The target here is the spore protease YyaC from Anaerostipes sp. 992a, possibly one domain of it, and the binder is a 67-residue minibinder. Every structure below is a computed model, and whether an edit strengthens, weakens or preserves binding is likewise a computational judgment, not a measurement. Nobody knows yet whether any of these designs really binds.

Target sequence: MICGGILMKKTLYFHPDQASALNDFSQQLLRFIKKTKKDSQTLVLVCIGTDRATGDCLGPLVGHYLEQQLSSRLPFIFGNLSHPVHAANLTETLTNIQDGIPSPYIIVIDACLGTPGHVGYVTLSNHALHPGKGVNKSLPSFGQIAITGIVDCFGEENYSIIQSTRLHQVVHLATFIANGIEKVFSI

Starting design: VKKKFIIEDDSDDDSADKMEALGMYEVGDNWIAIVERITKDGISYVLLNDDDEIEEISKEEFEKLIQ

Backbone model:
């Protein structure tokens, strides 16, 4: 039993092909936000990745879809297909967020590799993505919520794996994540 | 009985417990997950609320809730 207002750190796993998964994902995302976001904080999405490898384009695809789907100026979205956020520009991106958005509440979206039983799942965590869990292991841990798609299995050369990851899998995961986020912010 | 989603506790990397939400219901503005928890000692059934408070329930009660 958790007492004293300290929430359990957890990761939820959703399979996009389950009939209730999209609704369940959206409801849990909203609940995570409501539990920890203060009214004074401005919600920001940071979509990590590039379009240079299929296994790394999950974040940019989500950012791309959401900019088309959301009619309001909120949430702020960093990372899409034309302006990706990756290791080379993350520090600058975070500085721009801090300078331009007082008290940001950051949701990170990134691709991950996983075990065979977890490939094709979307994850939702009420904490920052653990350092090295994304497909780009050099990125620091940041943000209050992490959303990932598990795009392929771990292997001997993870960089080579993300080059050959099937785009269909990545699009399927990105579409689910974008639709789930849209449900939270379009009501 | 259909699985809705899996819950991993990230507070303890050595946990052998597996939790599956098999149903959810609302009471007012609160959500309650109906959870099967697999531990090294066997299967237990719990209700998990919005504040991560756990109430153990009997298998009979669990089965009535998820029917």

The starting design lays its first strand along a strand of the target. Backbone hydrogen bonds pair binder I6 with target Y13 and binder E8 with target T11. Side chains on that strand reach out to either side: K4 forms a salt bridge with target D24, F5 packs against target L12, F14, D24 and Q28, and I7 packs on target L12. Just after it, D10 hydrogen-bonds with target T11 and H127. Elsewhere, binder W31 lies against target Q27 and R31, while the acidic run D50, D51 and D52 pairs with target R31, K35 and K10. So there is a greasy strip in the middle, with charged contacts around it.

Each trial edits the current lead, which at first is the starting design.

Trial 1 is W31->L, on the third strand. Predicted affinity is much lower, so the starting design stays the lead. W31 packs on target Q27 and R31; with L31 the model no longer settles on a reliable placement, so there are no new contacts to read. The likely loss is the broad aromatic surface that covers those two long side chains.

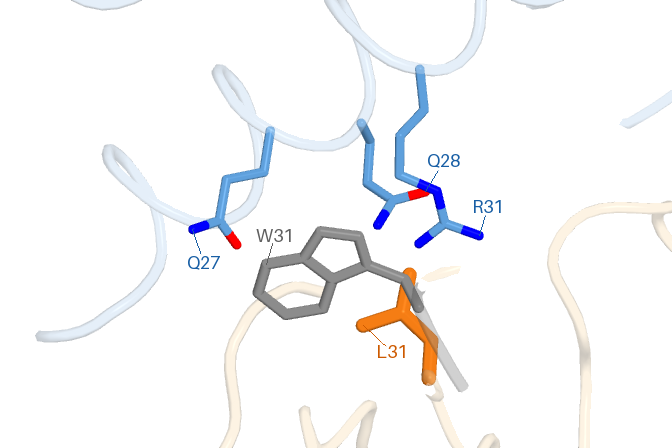
W31->L laid onto the earlier design's pose, with target Q27, Q28 and R31; the old side chain is gray, the new one orange and the target's residues blue. These views use one predicted model apiece and draw its polar contacts as dashes; a bond that most other predictions lack is treated as absent in the text.

Trial 2 is D10->I, in the loop after the first strand. Predicted binding is much reduced, and the lead is unchanged. D10 is busy: its side chain hydrogen-bonds to target T11 and H127, and it also packs on target K9 and K10. With I10, the binder's position becomes uncertain. Isoleucine has no charge and no polar side-chain group, which probably suits this polar, lysine-rich corner badly.

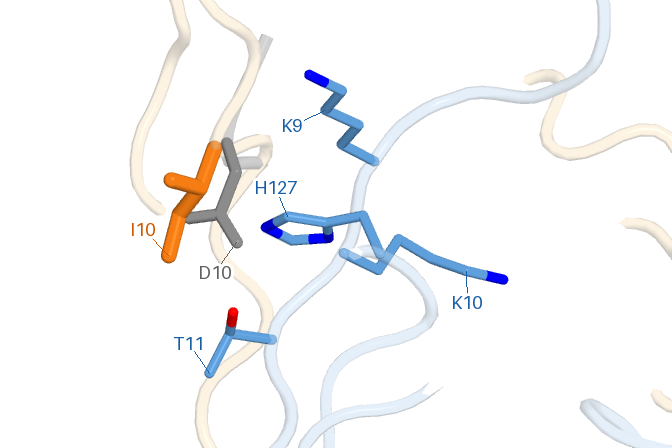
D10->I beside target K9, K10, T11 and H127.

Trial 3 is K4->N, at the start of the first strand. Predicted affinity is much lower, and the edit is dropped. K4 hydrogen-bonds to target S20 and forms a salt bridge with target D24. N4 leaves no dependable pose to inspect, but asparagine is shorter and uncharged, so it cannot replace that salt bridge.

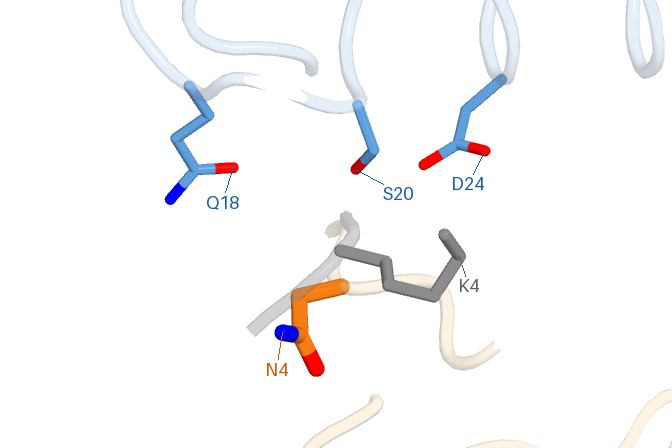
K4->N near target Q18, S20 and D24.

Trial 4 is L22->Y, on the second strand. Predicted affinity is much higher, and this version becomes the current lead. Oddly, neither L22 nor Y22 has a lasting contact with the target. The gain may come from within the binder, but the contacts don't explain it.

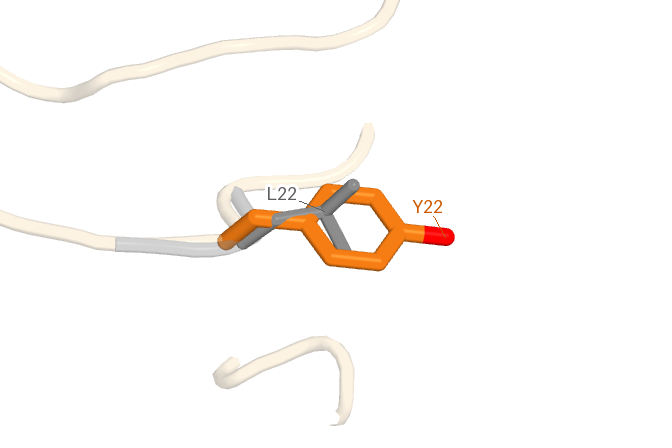
L22->Y, with no target residue close enough to be drawn.

Trial 5 is K4->N again, now with Y22 in place. Predicted binding is reduced, though less severely than before, and the lead stays. This time the pose is readable: N4 only grazes target Q18, S20 and D24, and the salt bridge is gone. Binder M24 gains packing on target Q28, and the backbones of N49 and D50 gain hydrogen bonds to target R31. Those additions don't seem to make up for the lost charge pairing.

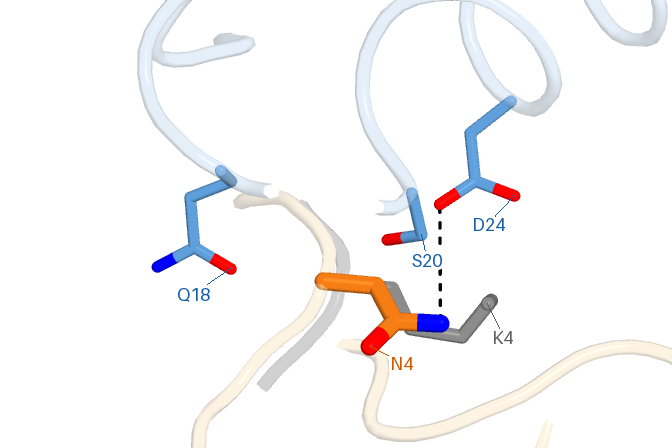
K4->N in the Y22 background, with target Q18, S20 and D24.

Trial 6 is E8->D/D9->N, at the end of the first strand. Predicted affinity is lower, and neither edit is kept. D8 retains the backbone pairing with target T11 but loses E8's side-chain hydrogen bond and packing with target Y13. N9 gives up D9's packing on target M8 for faint touches on K9 and K10. The shorter reach of D8 may be part of the problem, but the trial cannot separate the two edits.

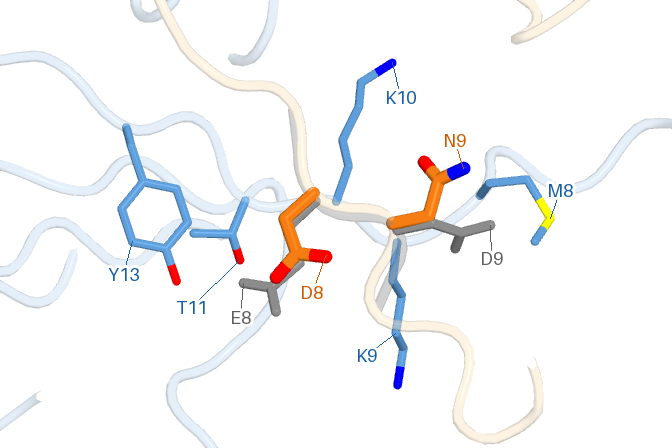
E8->D/D9->N around target M8, K9, K10, T11 and Y13.

Trial 7 is F5->N/E53->D. Predicted binding is much reduced, and the lead stands. F5 packs on target L12, F14 and Q28, whereas E53 makes only marginal contact with target I2 and G4. The model finds no trustworthy placement for the double variant. Putting a small polar side chain against L12 and F14 is a plausible cause, though E53->D came along with it.

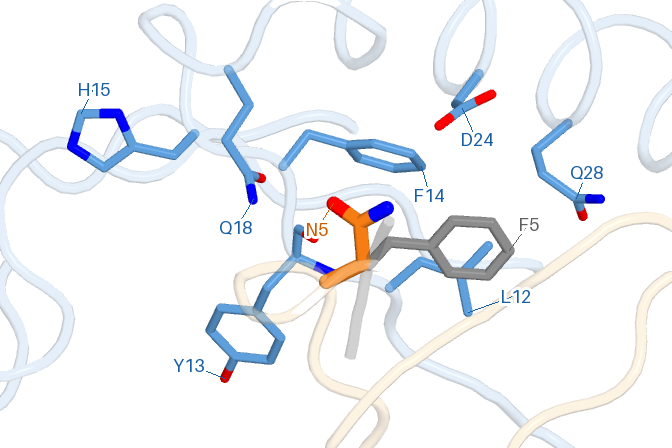
F5->N with nearby target residues including L12, F14, D24 and Q28.

Trial 8 is K4->T/D50->E. Predicted affinity is much lower, so both edits are discarded. T4 barely reaches target Q18, S20 and D24, and the salt bridge to D24 disappears. E50 keeps its negative charge, yet the salt bridge with target R31 gives way to a hydrogen bond from E50's backbone. K3 also loses its backbone hydrogen bond to target Q18. The uncharged T4 probably hurts, but the share due to E50 is unknown.

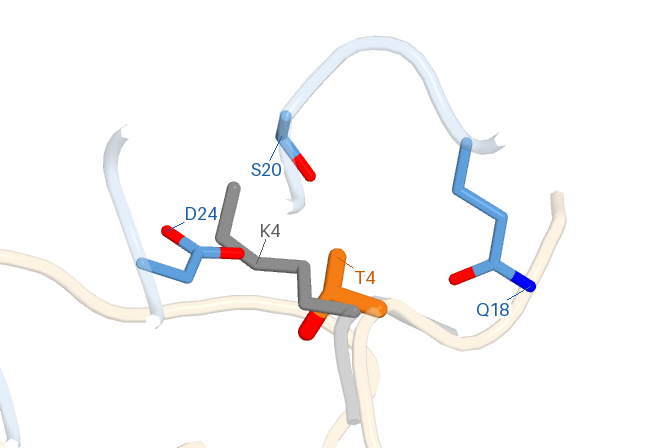
K4->T close to target Q18, S20 and D24.

Trial 9 is W31->L/A33->D, both on the third strand. Predicted affinity is higher, and the pair joins Y22 in the current lead. L31 drops W31's packing on target Q27, keeps its packing on target R31, and adds a backbone hydrogen bond to it. A33 had no lasting contact; D33 hydrogen-bonds to target Q28 and forms a salt bridge with target R31. That new charge pairing may offset the smaller side chain at 31, but A33->D is never tested alone.

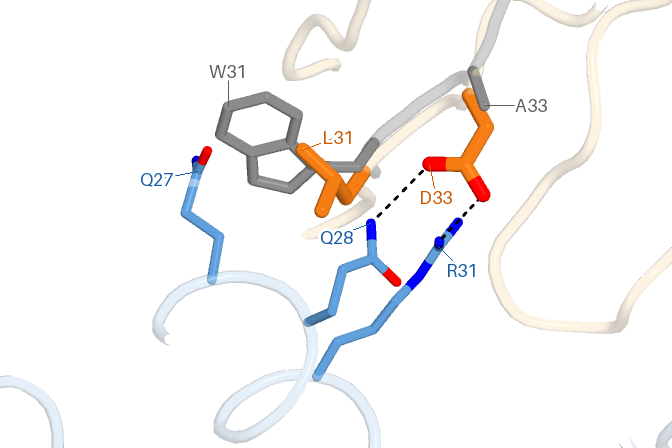
W31->L/A33->D facing target Q27, Q28 and R31.

Trial 10 is F5->M/L48->Q. Predicted binding is much reduced, and the lead is unchanged. M5 still packs on target L12, F14 and Q28 but loses D24. Q48 loses the backbone hydrogen bond that L48 makes to target R31. Nearby, K3's bond to target Q18 and K4's to target S20 vanish too, while L31 picks up target Q27. Greasiness alone may not replace the aromatic ring at 5, although L48->Q could share the blame.

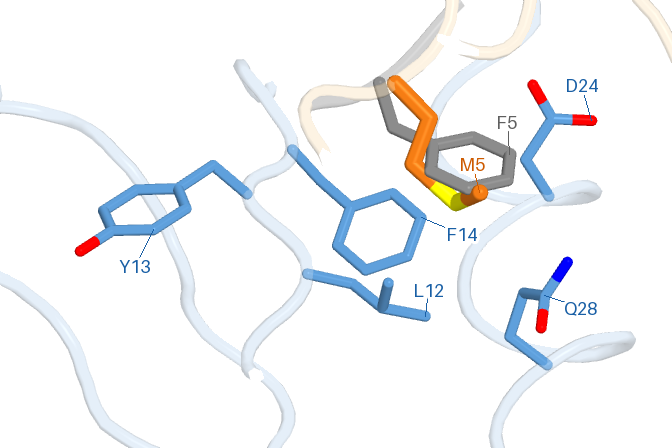
F5->M against target L12, Y13, F14, D24 and Q28.

Trial 11 is D9->E/E26->Q. Predicted binding is essentially unchanged, and the current lead is retained. E9 still packs on target M8, while Q26 loses only a glancing touch on target Q27. E8's packing on target T11 and D10's side-chain hydrogen bond to the T11 backbone also go. Keeping the acid at 9 probably helps explain the small effect.

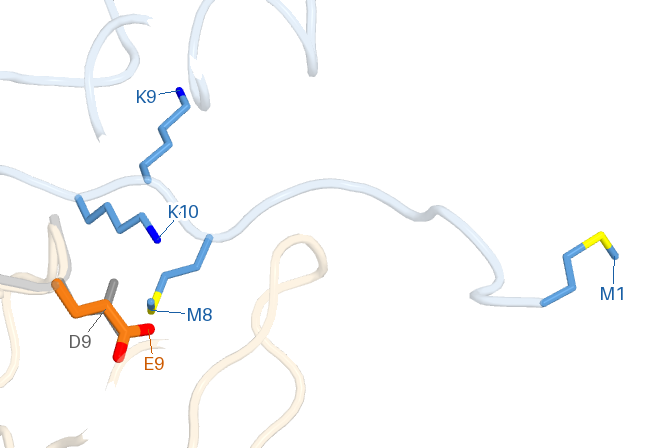
D9->E by target M1, M8, K9 and K10.

Trial 12 is F5->I, on its own. Predicted affinity is much lower, and F5 remains. I5 still packs on target L12, F14 and D24 but loses Q28, and neighboring K4 loses its packing and salt bridge with target D24. L31 gains packing on target Q27. With no second edit to blame, this result suggests that the larger aromatic side chain matters here, not just a hydrophobic one.

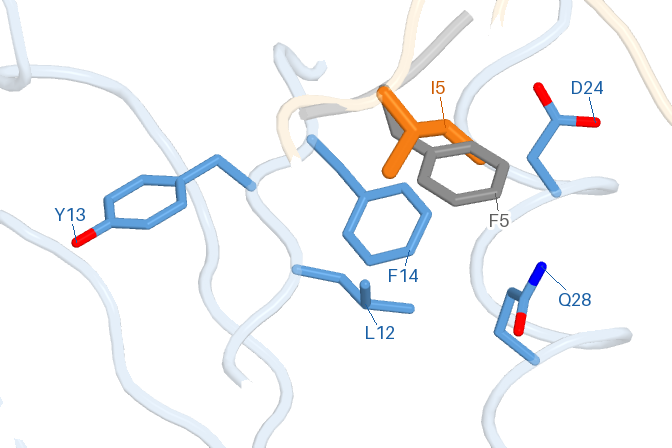
F5->I with target L12, Y13, F14, D24 and Q28.

Trial 13 is D50->Q/D52->T. Predicted affinity is lower, and both aspartates stay. Q50 packs on target R31 and K35 but cannot form D50's salt bridge with R31. T52 makes no lasting contact, so D52's salt bridge with target K10 and its side-chain hydrogen bond to the M8 backbone are lost. Binder M19 also leaves target M8, while L31 gains Q27. Losing two negative charges beside basic residues is the likely trouble, with the split between them unresolved.

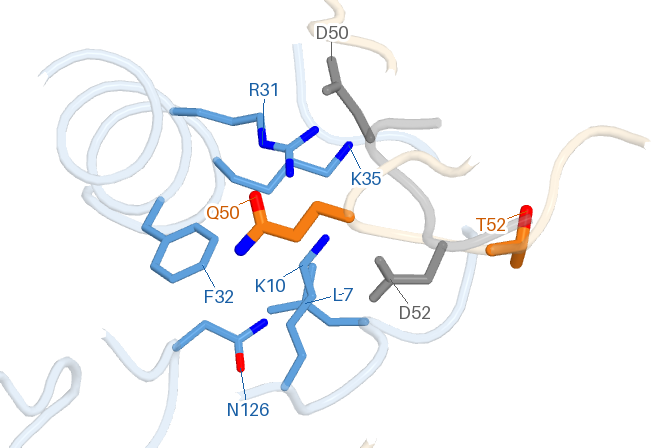
D50->Q/D52->T with the old binder laid onto the new pose, near target residues including K10, R31 and K35.

Trial 14 is I7->Y/D50->Q. Predicted binding is much reduced, and the lead holds. I7 packs on target L12 and D50 pairs with target R31; in the double variant neither contact can be read with confidence. Tyrosine may be too bulky or too polar for the spot I7 fills, but the loss of charge at 50 is mixed in.

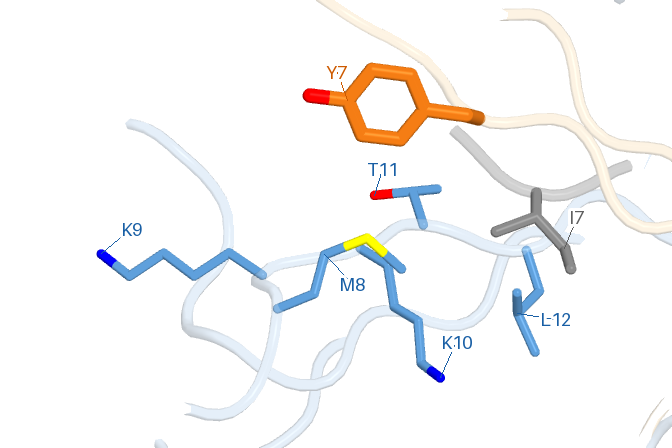
I7->Y laid onto the earlier design's pose, with target M8, K9, K10, T11 and L12.

Trial 15 is K4->R/E8->Q. Predicted affinity is about the same, so the current lead is not replaced. R4 preserves the salt bridge with target D24 and packs on target S20 in place of K4's hydrogen bond. Q8 keeps all of E8's listed contacts with target T11 and Y13. The retained positive charge at 4 fits the unchanged prediction, as does a similarly long polar side chain at 8.

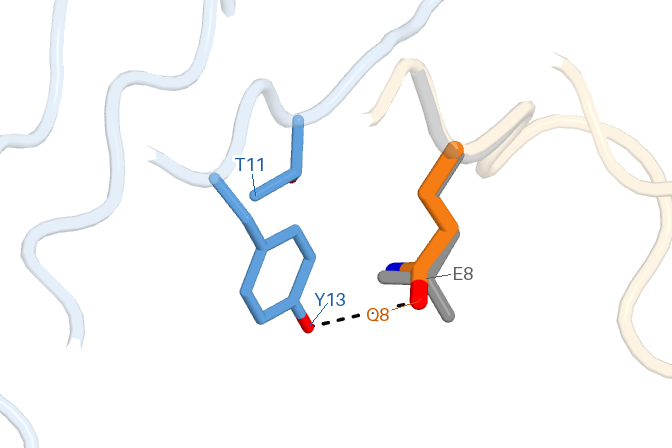
E8->Q at target T11 and Y13.

The best design overall is therefore the one from trial 9, carrying L22->Y, W31->L and A33->D. Its predicted affinity is much higher than the starting design's.

Final design: VKKKFIIEDDSDDDSADKMEAYGMYEVGDNLIDIVERITKDGISYVLLNDDDEIEEISKEEFEKLIQ

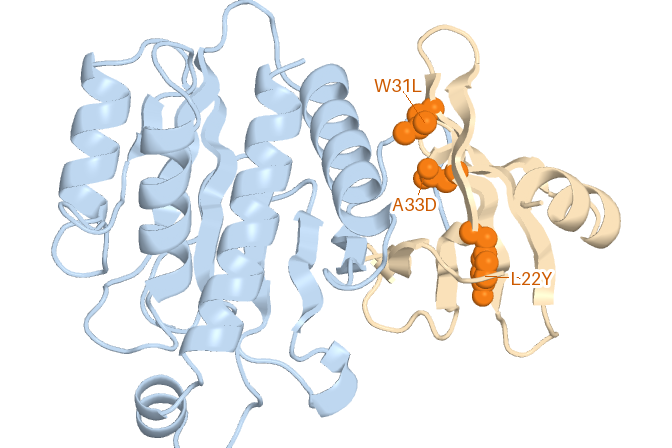
The whole final complex, with the target pale blue, the binder pale orange and the side chains that differ from the start shown as orange spheres.

So what does this target want from a binder? The predictions favor a first strand that pairs with the target's strand around T11 and Y13, with phenylalanine at 5 over L12 and F14. Isoleucine alone fares much worse there, and the methionine and asparagine variants also do badly, each alongside another edit. Position 4 wants a long, positively charged side chain for target D24: lysine works and arginine looks tolerated, while asparagine and threonine do not. Keep the aspartate at 10, near T11 and H127, and avoid a greasy replacement. A long polar side chain seems to suit 8, and an acid suits 9. I7 is best left alone, though its one test was a paired edit.

Around target R31, K35 and K10, the predictions favor acidic side chains. Aspartate at 50 and 52 is the safer choice, although no trial isolates either one. At 31 and 33, leucine with aspartate is favored as a pair in the Y22 background; leucine at 31 alone did badly in the starting design. Finally, tyrosine at 22 is a reminder that a position with no lasting target contact can still matter a great deal to the prediction.